Ranking nanobody variants against a DUF59 protein

The target is a DUF59-containing protein from Aquificota.

Target sequence: MGKLISEVEILKLLKEVYDPEIPLDIVNLGLVRRIIIDDGKIEIVLTLTTPNCPLEDLITRSIINKLSKRLDGMTEVSIRFDFSKPWNTKMISEEGKEKLRSLGWKV

Starting nanobody, numbered sequentially along its chain: QLQLVESGGGLVQAGGSMRLSCAASGTSHILHMGWHRQAPGKQRELVAKISSFTIELDDSVKGRFTISRDNTKNTVYLQMNSLKVEDTAVYYCAAIALNGKYHFYWGQGTQVTVSS

The two are predicted to dock like this:
């Protein structure tokens, strides 16, 4: 039933994945570069606010946990971190800025 | 490339014990291995996960299930004690490997059936 997962459905699940240092989900924080769905393969391309190997592992594990509830064992999933374009605060969505402001953050 | 092969499933009476094994073969560097399960009509859920630094167990199995790893054989084990009917599910071995990017792999699953 969930074998035909869409980019929109993946983004919805990724909104449940939070940055461990900034209290905002990775979608609103602007960390999702691309979602590529091709012939039973899903590739998620991410960045981070600062390159950090332990953080890559932590975020990867969180994403896989969320996705595993909606994927069969035949779907290939990979996650790539791309730091070629540095993150900046302009990448935070307007919704994300409002959420952070409600928590006392200056954005 | 990574292949995961589960073994050890079957039928067991409630209150009993069972040990699952998962052997990984291939050329990928494995960061994490673990077990997920899917009961009939339910979503697949994490049961246990192990890495070089951490062990994670779902609250529903803490005190009953133990995960361990034999690093020399790239094999992970799930010892399941005090089994309950609600533990009935297909158990899938899973791994996260790093080879330029983070790859997630599933095994084909092994059935565990707990009868009352």
């Amino acid at each position: 039933m969930g074998k035909l997962i869409s980019e929109v459905e993946i983004l919805k699940l990724l909104k449940e994945v939070y940055d461990p240092e900034i209290p905002l989900d990775i979608v609103n924080l602007g960390l999702v570069r691309r979602i590529i769905i091709d012939d039973g393969k899903i590739e998620i391309v991410l960045t981070l606010t600062t390159p950090n190997c332990p953080l890559e592992d932590l975020i990867t594990r969180s994403i896989i946990n969320k996705l595993s509830k909606r994927l069969d064992g035949m779907t290939e999933v990979s996650i790539r971190f791309d730091f070629s374009k540095p993150w900046n605060t302009k990448m935070i969505s307007e919704e994300g800025k409002e959420k952070l402001r409600s928590l006392g953050w200056k954005v | 490339q990574l292949q995961l092969v589960e073994s050890g499933g079957g039928l067991v009476q409630a209150g009993g014990s069972m040990r699952l094994s998962c052997a990984a073969s291939g050329t990928s560097h494995i960061l994490h291995m673990g077990w997920h399960r899917q009961a009939p009509g339910k979503q697949r859920e994490l049961v246990a996960k192990i890495s070089s630094f951490t062990i994670e167990l779902d609250d529903s199995v803490k005190g009953r299930f133990t995960i361990s790893r034999d690093n020399t054989k790239n094999t992970v084990y799930l010892q399941m004690n005090s089994l309950k009917v609600e533990d009935t599910a297909v158990y899938y071995c899973a791994a996260i490997a790093l080879n330029g990017k983070y790859h997630f792999y599933w095994g084909q699953g092994t059935q565990v059936t707990v009868s009352s």

Every structure and every effect on binding described here comes from a computer prediction rather than a measurement.

1. In the binder's CDR3 loop, H103 rests against target S78. Should we worry that H103N might harm binding? Result: Yes, binding is predicted to worsen, and the starting design stays. The candidate cannot be placed reliably on the target, so its new contacts are unknown. The smaller asparagine may cover this surface less well than the histidine ring.

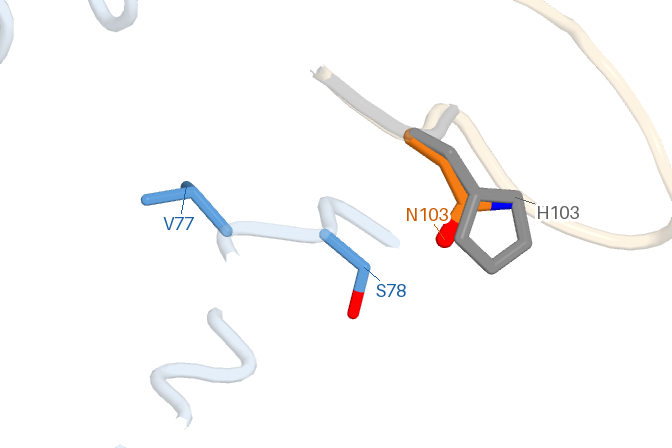
H103N near target V77 and S78, with the old side chain in gray, the new one in orange and target residues in blue. Throughout, dashed lines are the polar contacts of just the one model drawn; a bond that most other predictions lack is treated as absent in the text.

2. Binder Y102, also in CDR3, hydrogen-bonds to target E56, lies against E56, T60, I79 and F81, and pairs backbones with I79. Is the Y102T candidate predicted to bind more strongly? Result: No, it is expected to bind far more weakly. No dependable complex emerges, perhaps because threonine is too short to reach from the target's strand across to its helix.

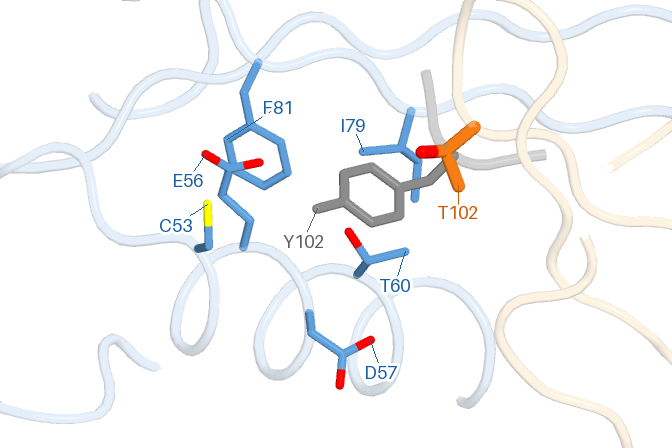
Y102T among target C53, E56, D57, T60, I79 and F81.

3. CDR3 residue F104 sets its ring against target I64 while its backbone hydrogen-bonds to that of target V77. Does F104L sacrifice binding strength? Result: Yes, a great deal of predicted strength is lost, and the binding position becomes uncertain. Leucine is also hydrophobic, which suggests that the size and flat shape of phenylalanine matter here.

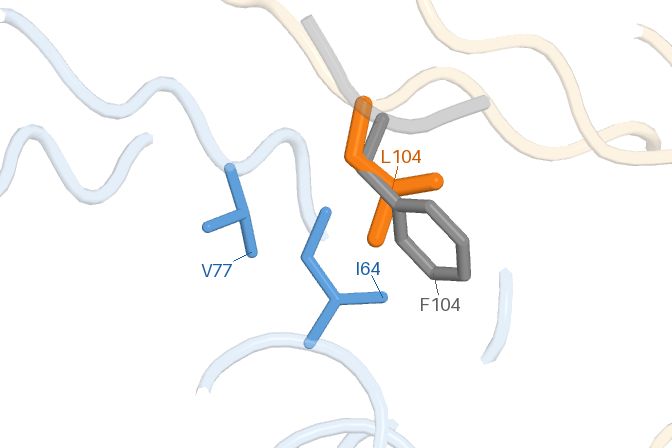
F104L beside target I64 and V77.

4. In CDR1, H32 hydrogen-bonds to target D57 and touches R61. In CDR3, K101 forms a salt bridge with target E43 and touches S78 and R80, while binder F104 meets target I64. Would H32D/K101G/F104Y be a step backward? Result: Yes, modelled binding worsens. With simultaneous mutations and no trustworthy structure, the loss cannot be assigned to any one of them.

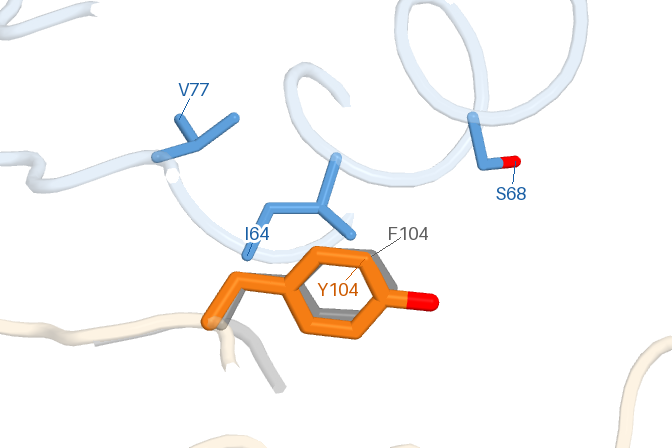
The F104Y mutation of this candidate, with target I64, S68 and V77.

5. Binder Y102 offers the target both an aromatic ring and a hydrogen bond to E56. Is there cause to worry about Y102F, which removes only the hydroxyl? Result: Yes, binding is predicted to worsen sharply. The nanobody has no clear placement even with the ring retained, so the hydroxyl probably matters as a partner for this acidic part of the target.

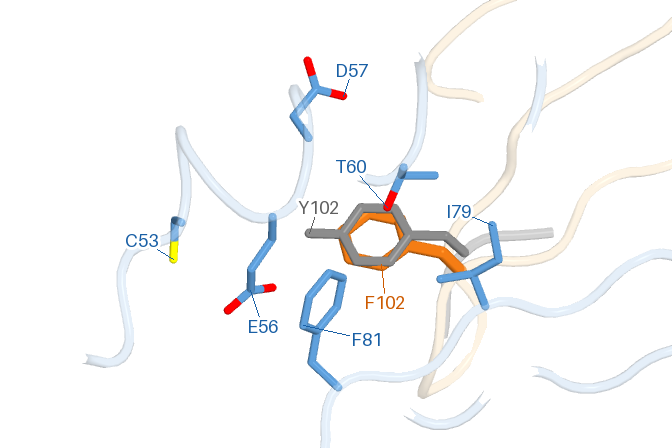
Y102F with target C53, E56, D57, T60, I79 and F81.

6. F104Y, now on its own, adds a hydroxyl to the binder ring that lies on target I64. Is this candidate predicted to bind more strongly? Result: No, it appears to bind much more weakly. Its contacts cannot be read with confidence, but a hydroxyl could crowd this hydrophobic spot or be buried without a partner.

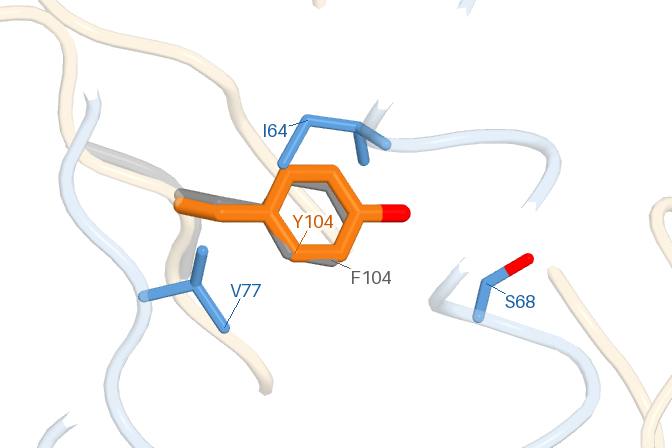
F104Y near target I64, S68 and V77.

7. Near the start of CDR3, I96 leans on T60, R61 and I64 of a target helix. Does I96L sacrifice binding strength? Result: No, predicted strength improves, and this becomes the best design so far. L96 touches only target T60, but binder Y102 now lies against target D57, binder F104 against target S68, and binder Y105 against target E76. The Y102 hydrogen bond moves from target E56 to D57, while binder H32 lets go of target D57 and R61. Moving the side chain's branch away from the backbone may let the rest of CDR3 settle more closely.

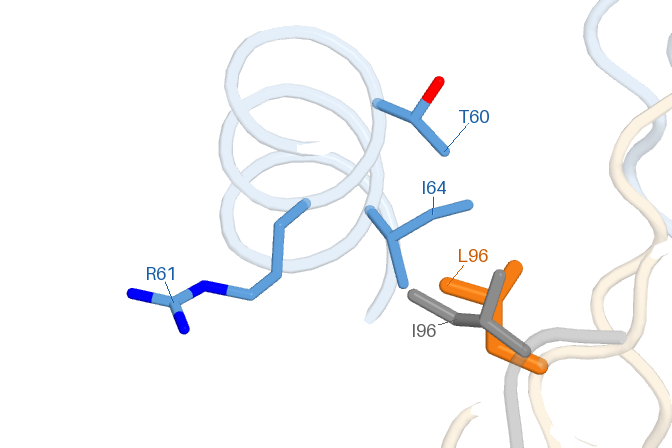
I96L facing target T60, R61 and I64.

8. With I96L carried forward, binder K101 still pairs with target E43 and touches S78 and R80. Would K101G be a step backward? Result: Yes, computed binding worsens greatly, and no convincing complex forms. Glycine removes the charge and loosens the backbone, and this version of the binder may have too little support elsewhere to absorb that.

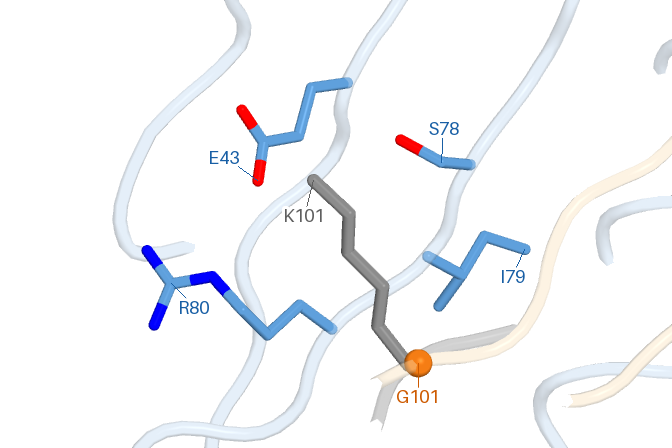
K101G with target E43, S78, I79 and R80.

9. Binder Y102 now hydrogen-bonds to target D57 and also contacts E56, T60, I79 and F81. Should we fear that Y102S might spoil binding? Result: Yes, binding is predicted to fall steeply, leaving the arrangement of the two proteins unresolved. Serine keeps a hydroxyl, but it probably cannot deliver it to the same spot or replace the ring's packing.

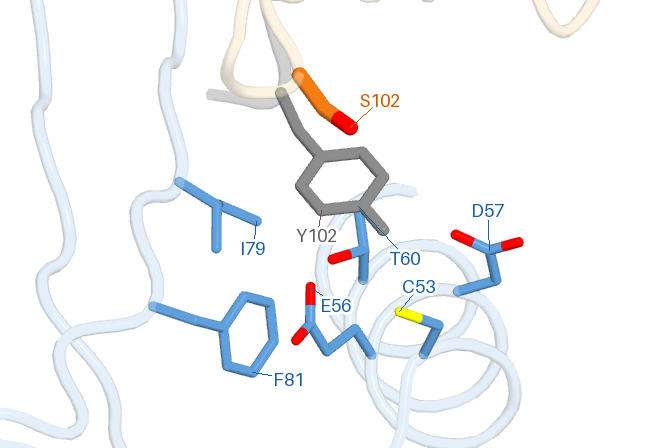
Y102S laid onto the earlier design's pose, with target C53, E56, D57, T60, I79 and F81.

10. In the best design so far, F104 touches target I64 and S68. Is the F104I candidate predicted to bind more strongly? Result: No, it is expected to bind far more weakly, and its placement is unreliable. Isoleucine suits a strand-like backbone, yet it likely fails to fill the space that the ring occupies.

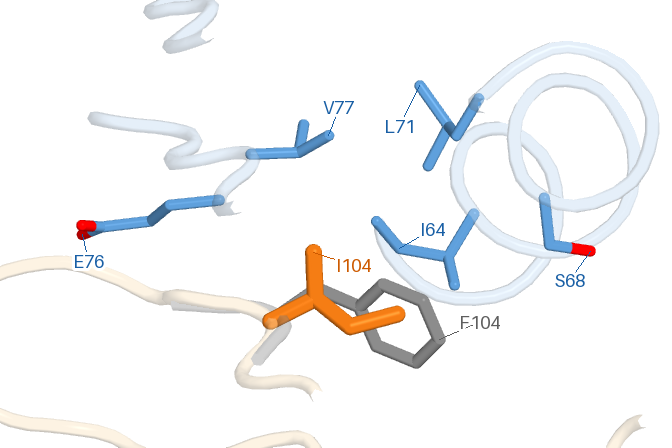
F104I overlaid on the earlier design's pose, with target I64, S68, L71, E76 and V77.

11. F104Y returns, this time alongside binder L96, altering the ring that meets target I64 and S68. Does it sacrifice binding strength in this setting? Result: Yes, the predicted loss is again large. There is no firm structure to inspect, but the repeat suggests that the site disfavors a polar tip on the ring with either isoleucine or leucine at binder position 96.

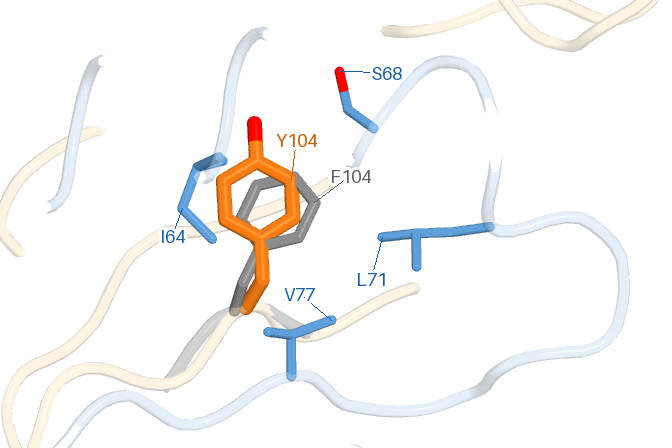
F104Y placed on the earlier design's pose, with target I64, S68, L71 and V77.

12. Binder L96 touches target T60, binder Y102 hydrogen-bonds to target D57, and binder F104 covers target I64 and S68. Would L96F/Y102F/F104Y be a step backward? Result: Yes, a long one in the prediction, with no settled binding position. Y102F and F104Y each rank poorly alone and could account for this, so little can be said about L96F.

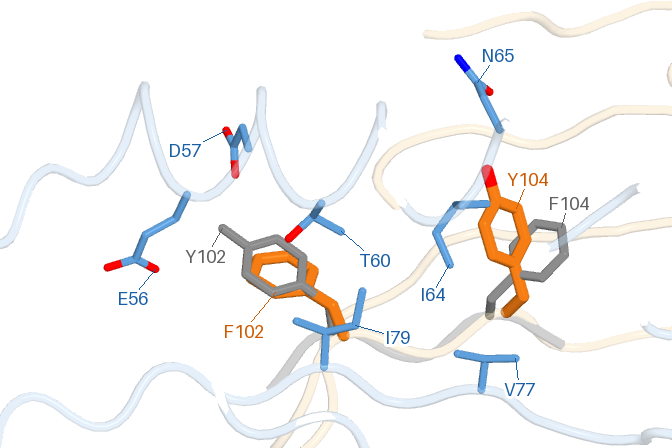
Y102F and F104Y laid onto the earlier design's pose, with target E56, D57, T60, I64, N65, V77 and I79.

13. L96V/Y102L/F104W shrinks the binder side chain on target T60, removes the ring and hydroxyl beside target D57, and enlarges the ring on target I64. Is that grounds for concern? Result: Yes, binding is predicted to be far worse, and the contacts are too uncertain to interpret. Losing the tyrosine may be enough to explain it, and neither valine nor tryptophan is tested in isolation.

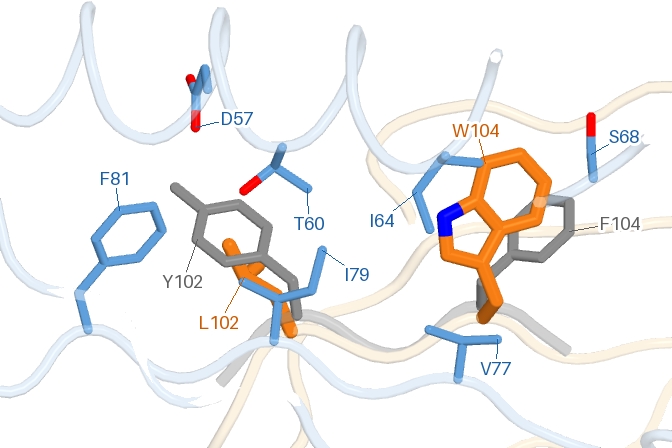
Y102L and F104W overlaid on the earlier design's pose, with target D57, T60, I64, S68, V77, I79 and F81.

14. Back in CDR1, H32 has no lasting contact with the target in the best design so far. Is the H32D candidate predicted to bind more strongly? Result: Yes, it is expected to bind far more strongly, and H32D is carried forward with I96L. D32 forms a salt bridge with target R61, while binder H103 loses its contact with target S78. The likely gain comes from giving an idle position a negative charge opposite the arginine, creating an anchor outside CDR3.

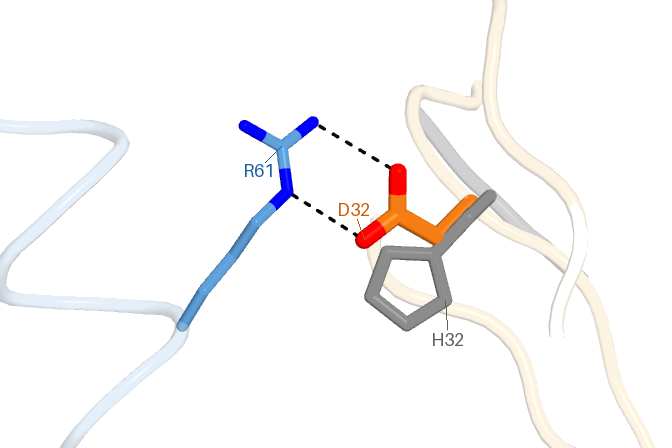
H32D beside target R61.

15. Binder D32 pairs with target R61, binder Y102 hydrogen-bonds to both the side chain and backbone of target D57, and binder F104 sits on target I64 and S68. Does D32R/Y102I/F104M sacrifice binding strength? Result: Yes, computed strength drops heavily, and no credible complex remains. Arginine may repel target R61, and both aromatic rings are gone, but these effects cannot be separated.

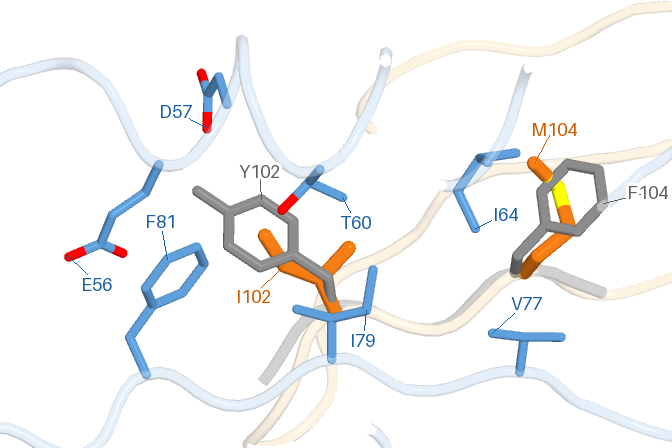
Y102I and F104M placed on the earlier design's pose, with target E56, D57, T60, I64, V77, I79 and F81.

16. In CDR2, T54 makes no consistent contact with the target. Would T54S be a step backward? Result: No, the prediction is more like standing still, and the best design so far is unchanged. Serine does not engage the target either, so the missing methyl group probably has little bearing on the interface.

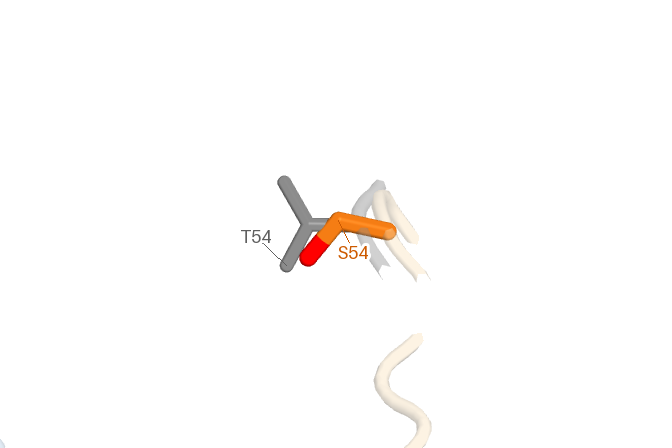
T54S, with no target residue close enough to be drawn.

17. With D32 in place, binder K101 still forms its salt bridge to target E43 and touches S78 and R80. Should we worry about K101G here? Result: No, it seems to leave predicted binding alone, though the candidate is not adopted. G101 only grazes target I79, and binder H103 gains a hydrogen bond to target S78. This candidate differs from candidate 8 only by H32D, so the anchor on target R61 plausibly makes the lysine dispensable.

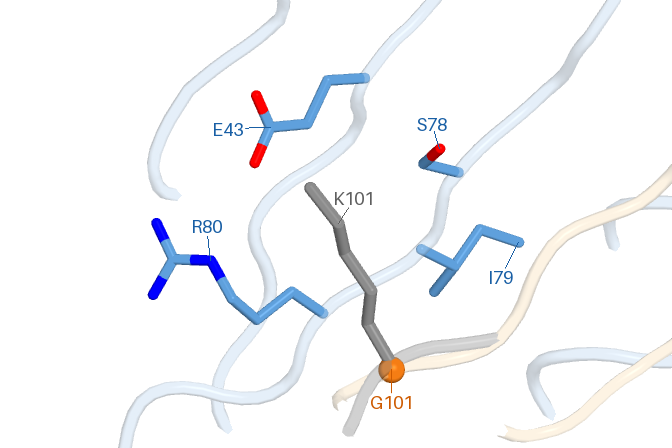
K101G near target E43, S78, I79 and R80.

18. F53G/T54S/K101G changes two CDR2 residues that have no regular hold on the target and removes the lysine paired with target E43. Is this candidate predicted to bind more strongly? Result: Yes, it appears to, and it becomes the best design so far. G53 and S54 remain unengaged, and G101 brushes target I79. Binder H103 regains contact with target S78 and binder F104 reaches target L71, while framework Q38 loses a hydrogen bond to target D72. T54S and K101G each change little alone in this setting, which points to F53G or to the combination. The contacts do not show how a CDR2 mutation would help.

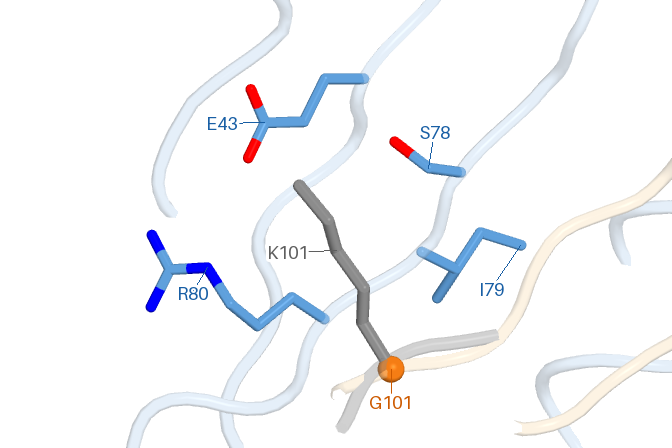
The K101G mutation of this candidate, with target E43, S78, I79 and R80.

19. In CDR1, L31 just skims target R61, while binder L96 meets target T60 and binder F104 nestles against target I64, S68 and L71. Does L31Y/L96H/F104L sacrifice binding strength? Result: Yes, much of the predicted strength goes, along with any well-defined placement. F104L is a likely contributor given candidate 3, though a polar histidine at 96 or a bulkier residue at 31 could add to the loss.

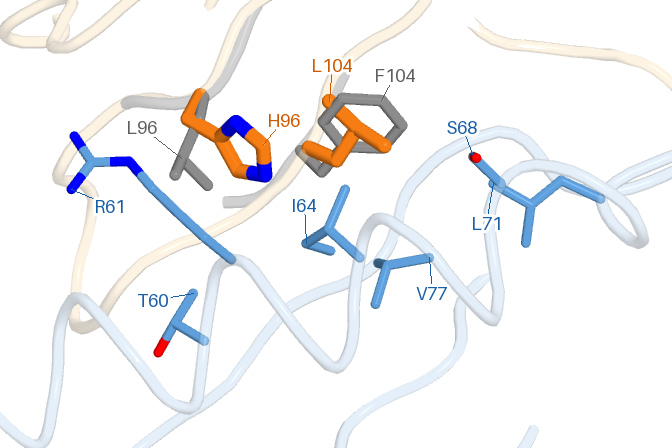
F104L and L96H laid onto the earlier design's pose, with target T60, R61, I64, S68, L71 and V77.

The best design overall is candidate 18, which carries H32D/F53G/T54S/I96L/K101G. It ranks far above the starting design in predicted binding, and its interface is modelled with confidence.

Final sequence: QLQLVESGGGLVQAGGSMRLSCAASGTSHILDMGWHRQAPGKQRELVAKISSGSIELDDSVKGRFTISRDNTKNTVYLQMNSLKVEDTAVYYCAALALNGGYHFYWGQGTQVTVSS

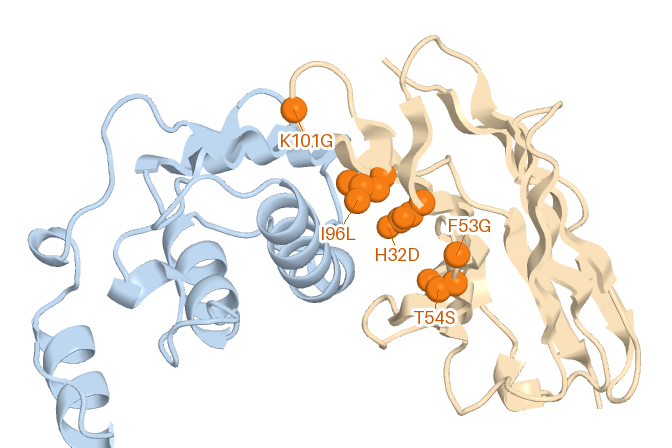
The whole final complex, with the target in pale blue, the binder in pale orange and the side chains that differ from the start as orange spheres.

So what does this target want from a binder? The predictions favor a CDR3 that pairs its backbone with the target strand at V77 and I79 and sets aromatic rings against the neighboring helical surface. Binder position 102 favors tyrosine, which packs among target E56, D57, T60, I79 and F81 and hydrogen-bonds to D57. Position 104 favors phenylalanine, lying against target I64, S68 and L71. Between them, histidine at 103 is preferred to asparagine, and in the final design it touches target S78 and hydrogen-bonds to E76.

Around that core, the predictions favor aspartate at binder position 32, opposite target R61, and leucine over isoleucine at 96, beside target T60. Binder Y105 on target E76, binder W106 on target L71 and M74 through V77, and a salt bridge from binder R44 to target D72 extend the modelled interface, although no mutation tests them.

The predictions argue against removing either the ring or the hydroxyl of binder Y102, and against replacing F104 with an aliphatic side chain or even tyrosine. They also disfavor trading binder K101 for glycine unless D32 is there to pair with target R61.